Scientist: How does a small helical protein grip a site made of loops, where greasy side chains mingle with charges and exposed backbone? Our target is a DUF2141 domain-containing protein from Cyanobacteriota, and our minibinder has 73 residues.

Target: MQKTMFATLTALAGLIIPMSVQANPSGNLRIVVDGTRQQQGQVCVSLFGGSQGFPDRGDRAVRAQCVPVGKGRTAVTFQNIAFGNYAIAVYHDRNGNGKLDRNFLGIPTEGFGFSRNPVIRTGAPRFNEAAVFVAGTETTAQIQLQYF

Starting binder: SEDEEAVDEFLSAIASPSPPPRLFSLFSRAHAKLGFERLLELLLKGSRKYPDNERVRRFIAEMQEIRAERQQQ

Predicted starting complex, target first:
């Protein structure tokens, strides 16, 4: 008694499917600055992705932009900001030197502000007191300038 | 008063050759409590205790410049 069984060998071609490159999700961050006391100079905005250097170290900002003072409100937009928490520091650079002018004690002598508009009682806010969450296609933050 | 004593301590800190850290924090607290004009009034009063102190003179001059700029706006 002989039974011949034909085994069909199915070769499974190993298709290496390329893994999709996933870009980090990002969106636009629009910042609207109110309360400039003068039309002169520019409004400078610094965006910080963590507490390191916030708010004094502009060289530690992940983004920064200066624009001329607007006729009422001043608007600044950062495009393609990775989703996450950011603290925003704003100042009125009245003389155009690209810095927040401070006296020799480190006290601001020009208009300044921070995201979430914290009450300034113990100096500059900590990162988590100013943090706003960027998620979605557009996030808007309103910042009120303060002058001493 | 309590406010006068706080301002006097701040001025003492400015006048010190080894001032404590975070003078901005101390100033911010006083400004939040008193407002600019009252704070400057008390600073001017207390500064008379330090007539020859360069740091105090410089600070007071800067505060008066800020007030003058505010009044021109």
């Amino acid at each position: 008694m002989q039974k011949t069984m034909f085994a069909t060998l199915t070769a499974l071609a190993g298709l290496i499917i390329p893994m999709s490159v996933q870009a980090n999700p990002s969106g636009n961050l629009r910042i609207v600055v109110d309360g400039t006391r003068q039309q002169q100079g520019q409004v400078c905005v610094s965006l910080f992705g963590g507490s390191q250097g916030f708010p004094d170290r502009g060289d530690r900002a992940v983004r920064a932009q200066c624009v001329p003072v607007g006729k009422g409100r001043t608007a600044v937009t950062f495009q393609n900001i990775a989703f996450g928490n950011y603290a925003i520091a704003v100042y009125h650079d009245r003389n155009g030197n690209g810095k927040l002018d401070r006296n020799f004690l480190g006290i601001p002598t020009e208009g300044f502000g921070f995201s979430r508009n914290p009450v300034i009682r113990t100096g500059a806010p900590r990162f988590n007191e100013a943090a706003v969450f960027v998620a979605g296609t557009e996030t808007t933050a309103q910042i009120q300038l303060q002058y001493f | 008063s309590e406010d006068e004593e706080a301002v006097d301590e701040f001025l003492s800190a400015i006048a010190s050759p080894s001032p404590p850290p975070r003078l901005f924090s101390l100033f911010s607290r006083a400004h939040a409590k008193l407002g600019f004009e009252r704070l400057l009034e008390l600073l001017l009063k207390g500064s008379r205790k330090y007539p020859d102190n360069e740091r105090v003179r410089r600070f007071i001059a800067e505060m008066q410049e800020i007030r003058a700029e505010r009044q021109q706006q």

Colleague: All the structures and binding effects we discuss are computed, not measured. The starting binder has no reliable placement on the target. Each step makes swaps in the parent sequence, meaning the best binder so far.

Scientist: Do L23I and K33E make this binder stickier?

Colleague: Yes, it is predicted to be stickier, and both swaps carry forward. It now docks in a defined way, with I23 in helix 2 against target L105, a natural hydrophobic pairing. E33 has no lasting partner, but we cannot separate the two contributions.

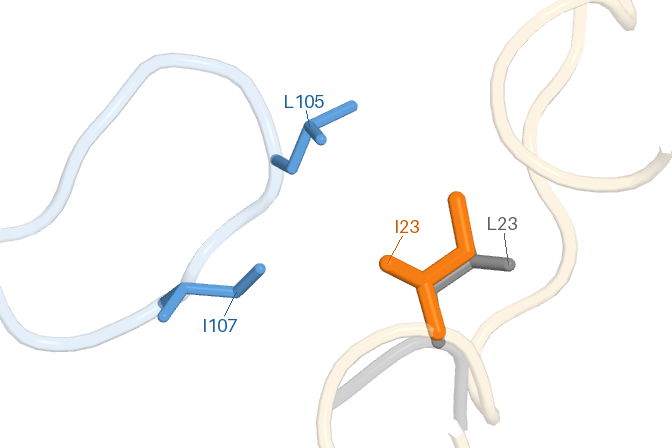
L23I is shown near target L105 and I107, with the old side chain gray, the new one orange and target residues blue. Throughout, dashed lines are the polar contacts of just the one model drawn; only those that persist from model to model count as bonds in the text.

Scientist: Is A32I tolerated without loss of affinity?

Colleague: No, predicted affinity falls. In helix 2, alanine rests against target R121, and isoleucine reaches target I120 too. However, binder S28 loses its packing on R121, binder R29 loses its backbone hydrogen bond to that residue, and binder F10 leaves target I107. The extra bulk probably pries the surfaces apart.

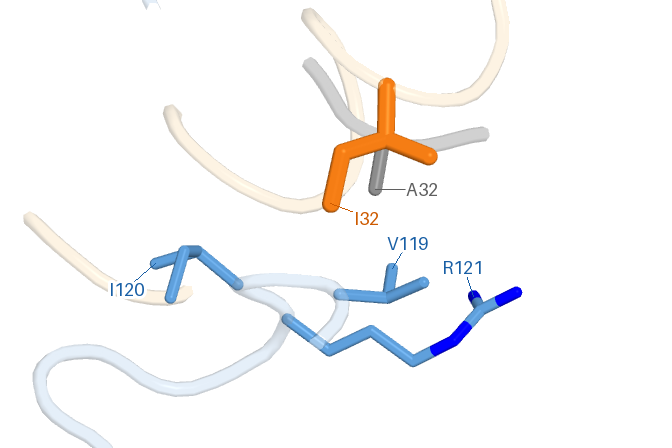
A32I is shown near target V119, I120 and R121.

Scientist: What do S28R, R58A and E69D do to the strength of the complex?

Colleague: They weaken it greatly in the prediction, leaving no reliable docking. S28 had nestled against target I120 and R121, and R58 in helix 4 against target F104, while E69 had no steady partner. Crowding at 28 and lost packing at 58 are both plausible causes.

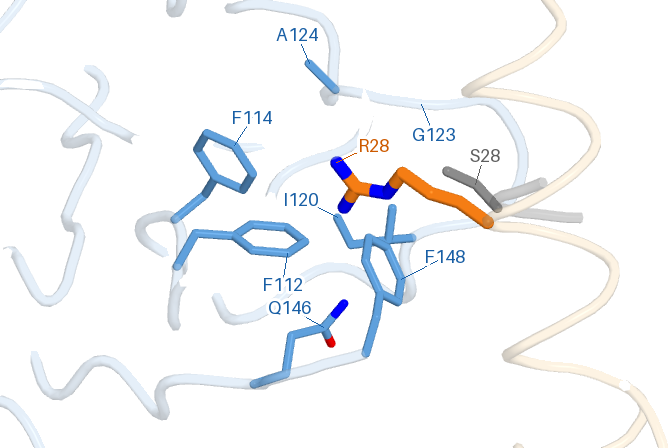
S28R is laid onto the earlier pose, near target residues including I120, G123 and F148.

Scientist: If I23L and S28T were the only differences from the parent sequence, would binding remain the same?

Colleague: No, it is expected to decrease. In the parent, I23 meets target L105 and S28 meets target I120 and R121, but the variant's placement is uncertain. Threonine's extra methyl may fit poorly, though neither swap is isolated.

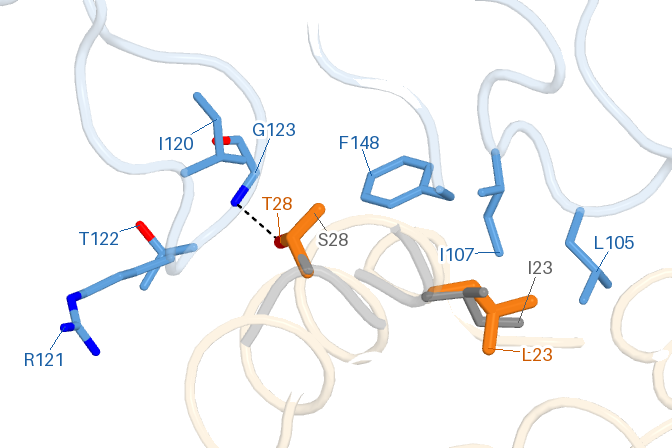
S28T and I23L are shown with target residues including L105, I120 and R121.

Scientist: Do S25Q and E62N make the binder stickier?

Colleague: No, it is modelled as far less sticky, with no dependable docking. S25 had touched target T122, while E62 in helix 4 hydrogen-bonded to target N103 and leaned on target F104. The shorter, neutral asparagine may fail to replace those contacts, although glutamine could also be responsible.

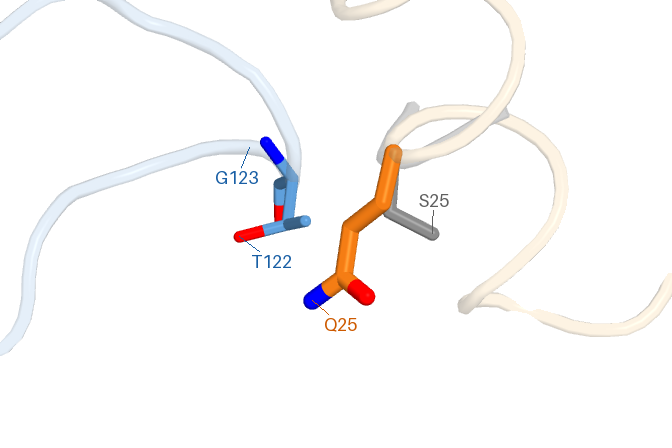
S25Q is laid onto the earlier pose, beside target T122 and G123.

Scientist: Are S16A, F24W and S25A tolerated without loss of affinity?

Colleague: Yes, predicted affinity is about unchanged, so the parent sequence stays as it is. F24 in helix 2 lies against target P108, G123 and F148. Tryptophan keeps the first two and trades F148 for target I107, F112 and A124. Position 25 still meets target T122, and 16 still lacks a steady contact. A broader footprint brings no evident net gain.

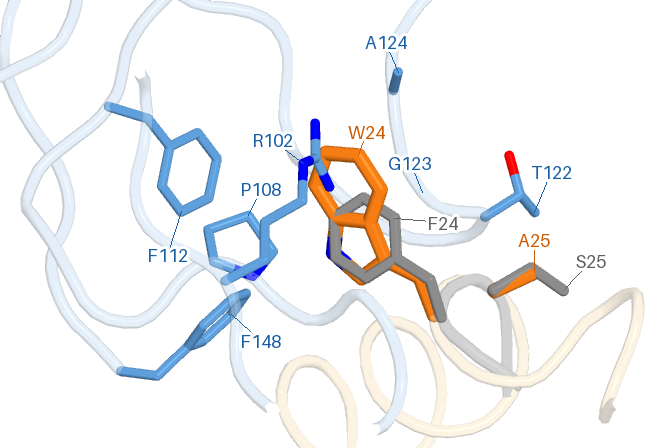
F24W and S25A are shown with target residues including P108, F112, T122 and G123.

Scientist: What do F27W and R58Y do to the strength of the complex?

Colleague: They are predicted to weaken it sharply, and the docking becomes uncertain. F27 in helix 2 had fitted against target I107 and F148, and R58 against target F104. The new rings may be too bulky or the wrong shape, even for hydrophobic neighbours.

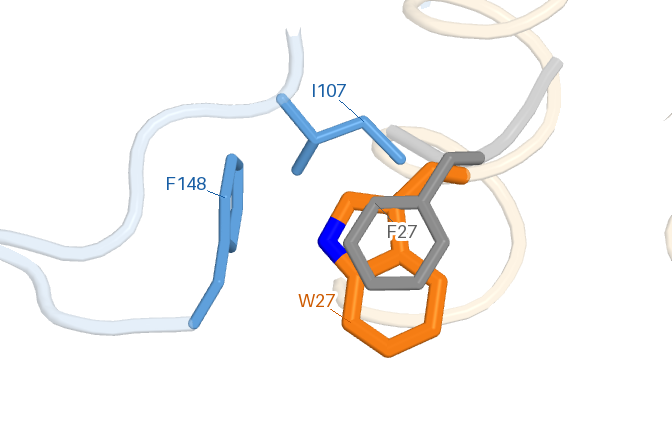
F27W is shown beside target I107 and F148.

Scientist: With I66R as the only difference, would binding remain the same?

Colleague: No, predicted binding increases, and R66 joins the parent sequence. Isoleucine in helix 4 only grazes target F148. Arginine lies against target T109 and F148 and hydrogen-bonds to the backbone of target P108. Its long stem and polar tip seem to suit this loop, outweighing the loss of binder R70's hydrogen bond to the target F148 backbone.

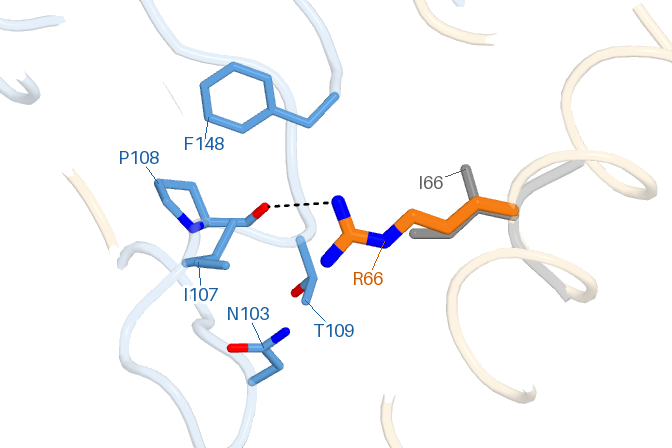
I66R is shown with target residues including P108, T109 and F148.

Scientist: Do F36I and R70Q make the binder stickier?

Colleague: No, less sticky, by the prediction. Q70 replaces an arginine uncomfortably near the positive target R37 and hydrogen-bonds to the backbone of target F148. But position 36 in helix 3 loses its packing against F148. That aromatic contact may matter more than the polar gain.

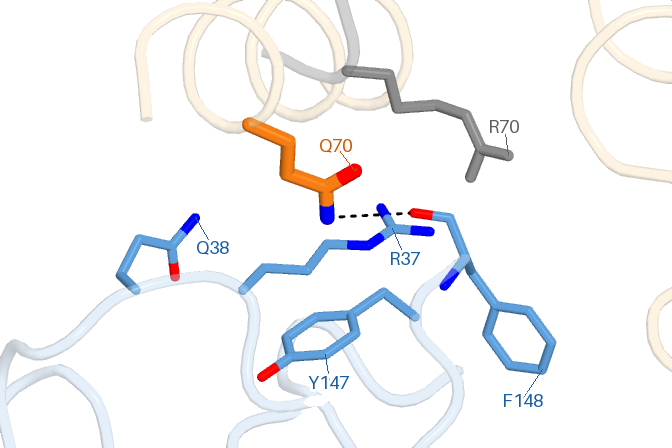
R70Q is shown near target R37, Q38, Y147 and F148.

Scientist: Are S16A and P21G tolerated without loss of affinity?

Colleague: Yes, and computed affinity even improves, so both are kept. Neither position 16 in helix 1 nor 21 in helix 2 steadily touches the target, before or after. The contacts do not explain this gain.

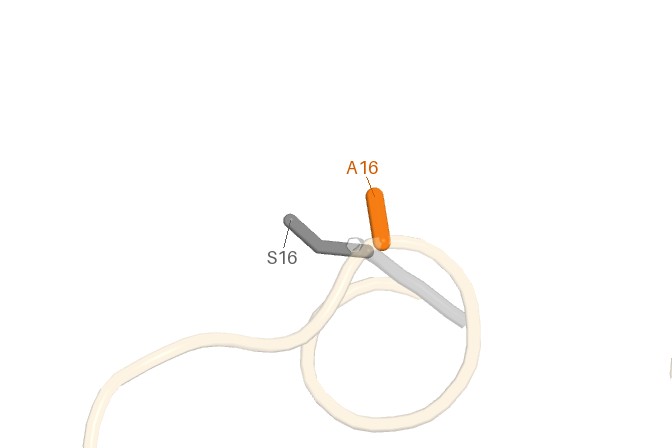
S16A is shown with no target residue close enough to draw.

Scientist: What do S28N and A32V do to the strength of the complex?

Colleague: They weaken the modelled complex. N28 gains a hydrogen bond to the backbone of target I120, and binder E62 gains packing on target N103. Yet both swapped positions lose touch with target R121, which A32 had only brushed. Larger residues may sit less comfortably against this loop.

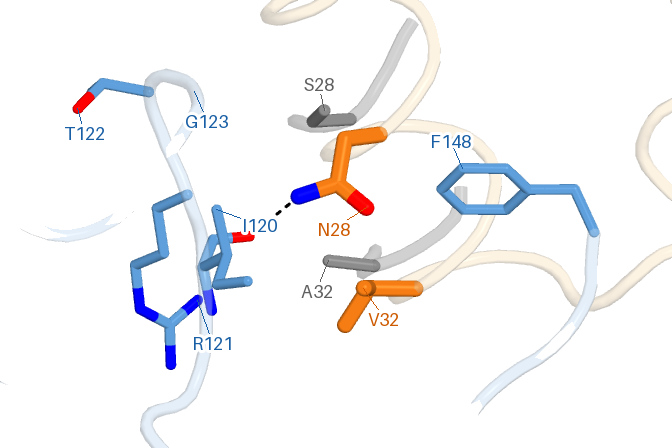
S28N and A32V are shown with target residues including I120, R121 and T122.

Scientist: If H31V were the only change, would binding hold steady?

Colleague: No, it is expected to decrease. Both residues meet target F148 from helix 2. Binder E62 gains packing on target N103, but binder F10 loses target I107. Perhaps the branched valine, less suited to a helix, shifts how the binder sits.

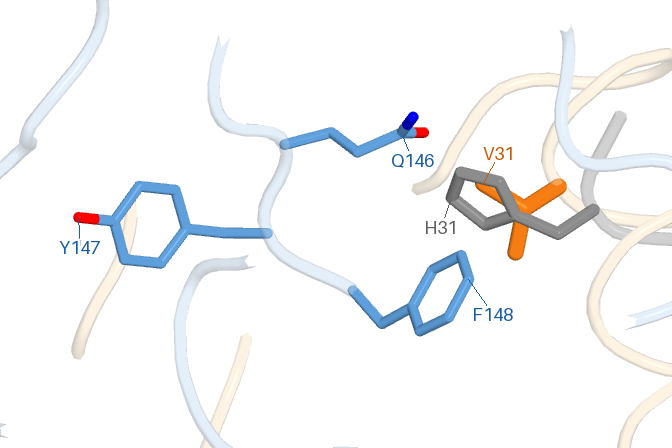
H31V is shown near target Q146, Y147 and F148.

Scientist: Do P17K, I23L and S25R make the binder stickier?

Colleague: Yes, stickier in the prediction, and all three carry forward. Loop position 17 still has no steady partner, 23 still meets target L105, and 25 still meets target T122. Binder R66 picks up packing on target T109 again, but the contacts single out no swap. Leucine is evidently acceptable at 23 in this setting.

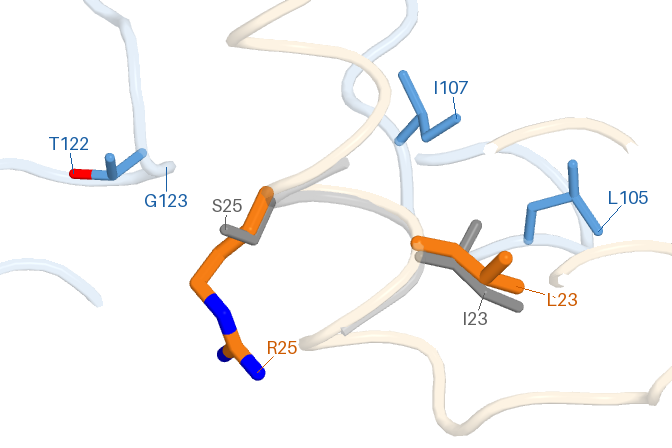
S25R and I23L are shown near target L105, I107, T122 and G123.

Scientist: Are R55G and F59L tolerated without loss of affinity?

Colleague: No, much of the predicted affinity is lost. Both original helix 4 residues press against target F104. G55 hardly reaches it, and L59 keeps only the contact with target L105. Uncovering the F104 ring is a likely cost, and glycine may also loosen the helix.

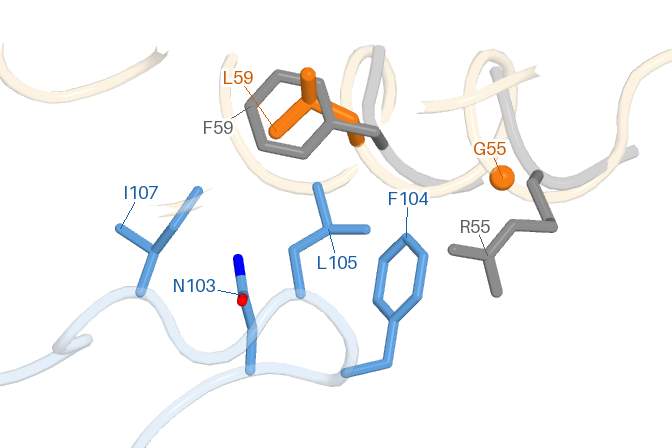
F59L and R55G are shown near target N103, F104, L105 and I107.

Scientist: What do F10V and A32G do to the strength of the complex?

Colleague: They are computed to weaken it severely, with no clear docking left. F10 in helix 1 had reached target I107, and A32 had rested on target R121. Both swaps remove packing surface, and either could be responsible.

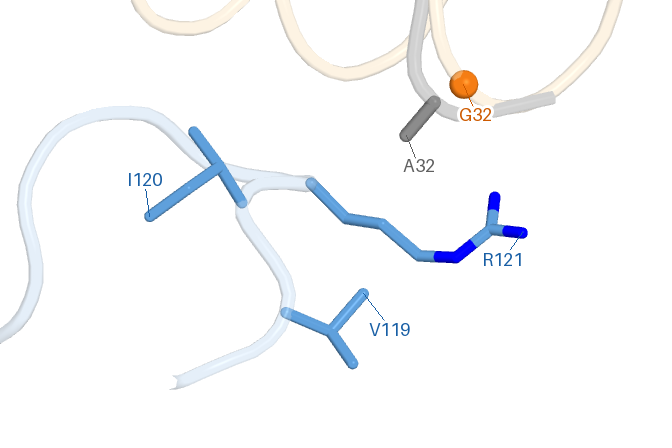
A32G is shown near target V119, I120 and R121.

Scientist: With only S28D and R58A changed, would binding remain the same?

Colleague: No, predicted binding drops steeply, and the placement is unreliable. Aspartate may crowd serine's spot against target I120 and R121, despite the nearby positive charge, while alanine probably cannot reach target F104 as R58 does. Both variants carrying R58A fare very poorly, but both also alter 28.

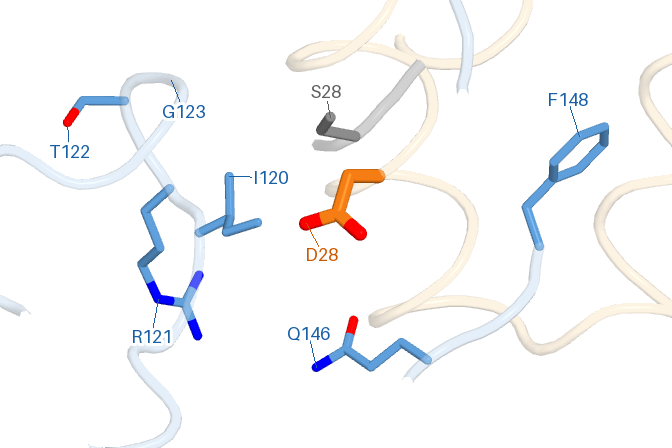
S28D is shown with target residues including I120, R121 and F148.

Scientist: Which design comes out best overall?

Colleague: The one carrying S16A, P17K, P21G, S25R, K33E and I66R, with position 23 back to leucine. It is predicted to bind far better than the start, with a confidently modelled interface.

Final binder: SEDEEAVDEFLSAIAAKSPPGRLFRLFSRAHAELGFERLLELLLKGSRKYPDNERVRRFIAEMQERRAERQQQ

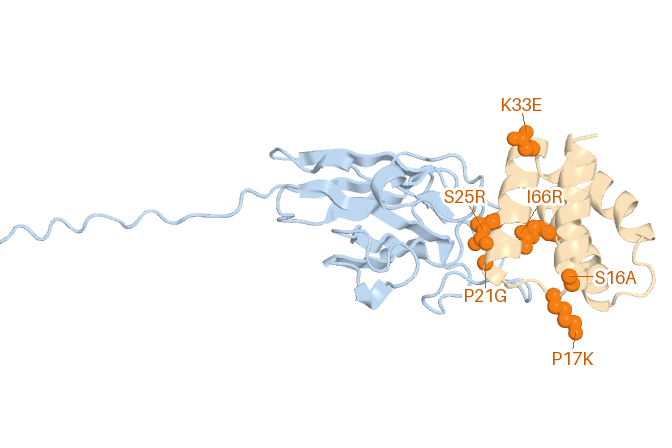
The whole final complex is shown with the target pale blue, the binder pale orange and side chains that differ from the start as orange spheres.

Scientist: So what does this target want from a binder?

Colleague: The predictions favor hydrophobic cover for its loops. Binder R55, R58, F59 and E62 surround target F104, while binder I14, L23 and F59 meet target L105. Binder F10 and F27 cover target I107, and the rings of binder F24, F27, H31 and F36 gather around target F148.

They also favor small residues, serine at 28 and alanine at 32, where binder R29 makes its backbone hydrogen bond with target R121. Long polar side chains complete the fit: binder E33 forms a salt bridge with target R121, E62 hydrogen-bonds to target N103, and R66, the only gain from a lone swap, ends up bonding to the backbone of target F148.

The predictions discourage extra bulk at 32 and valine at 31. Less certainly, because those swaps come in combinations, they discourage enlarging 28 or trimming the side chains that cover target F104, I107 and F148.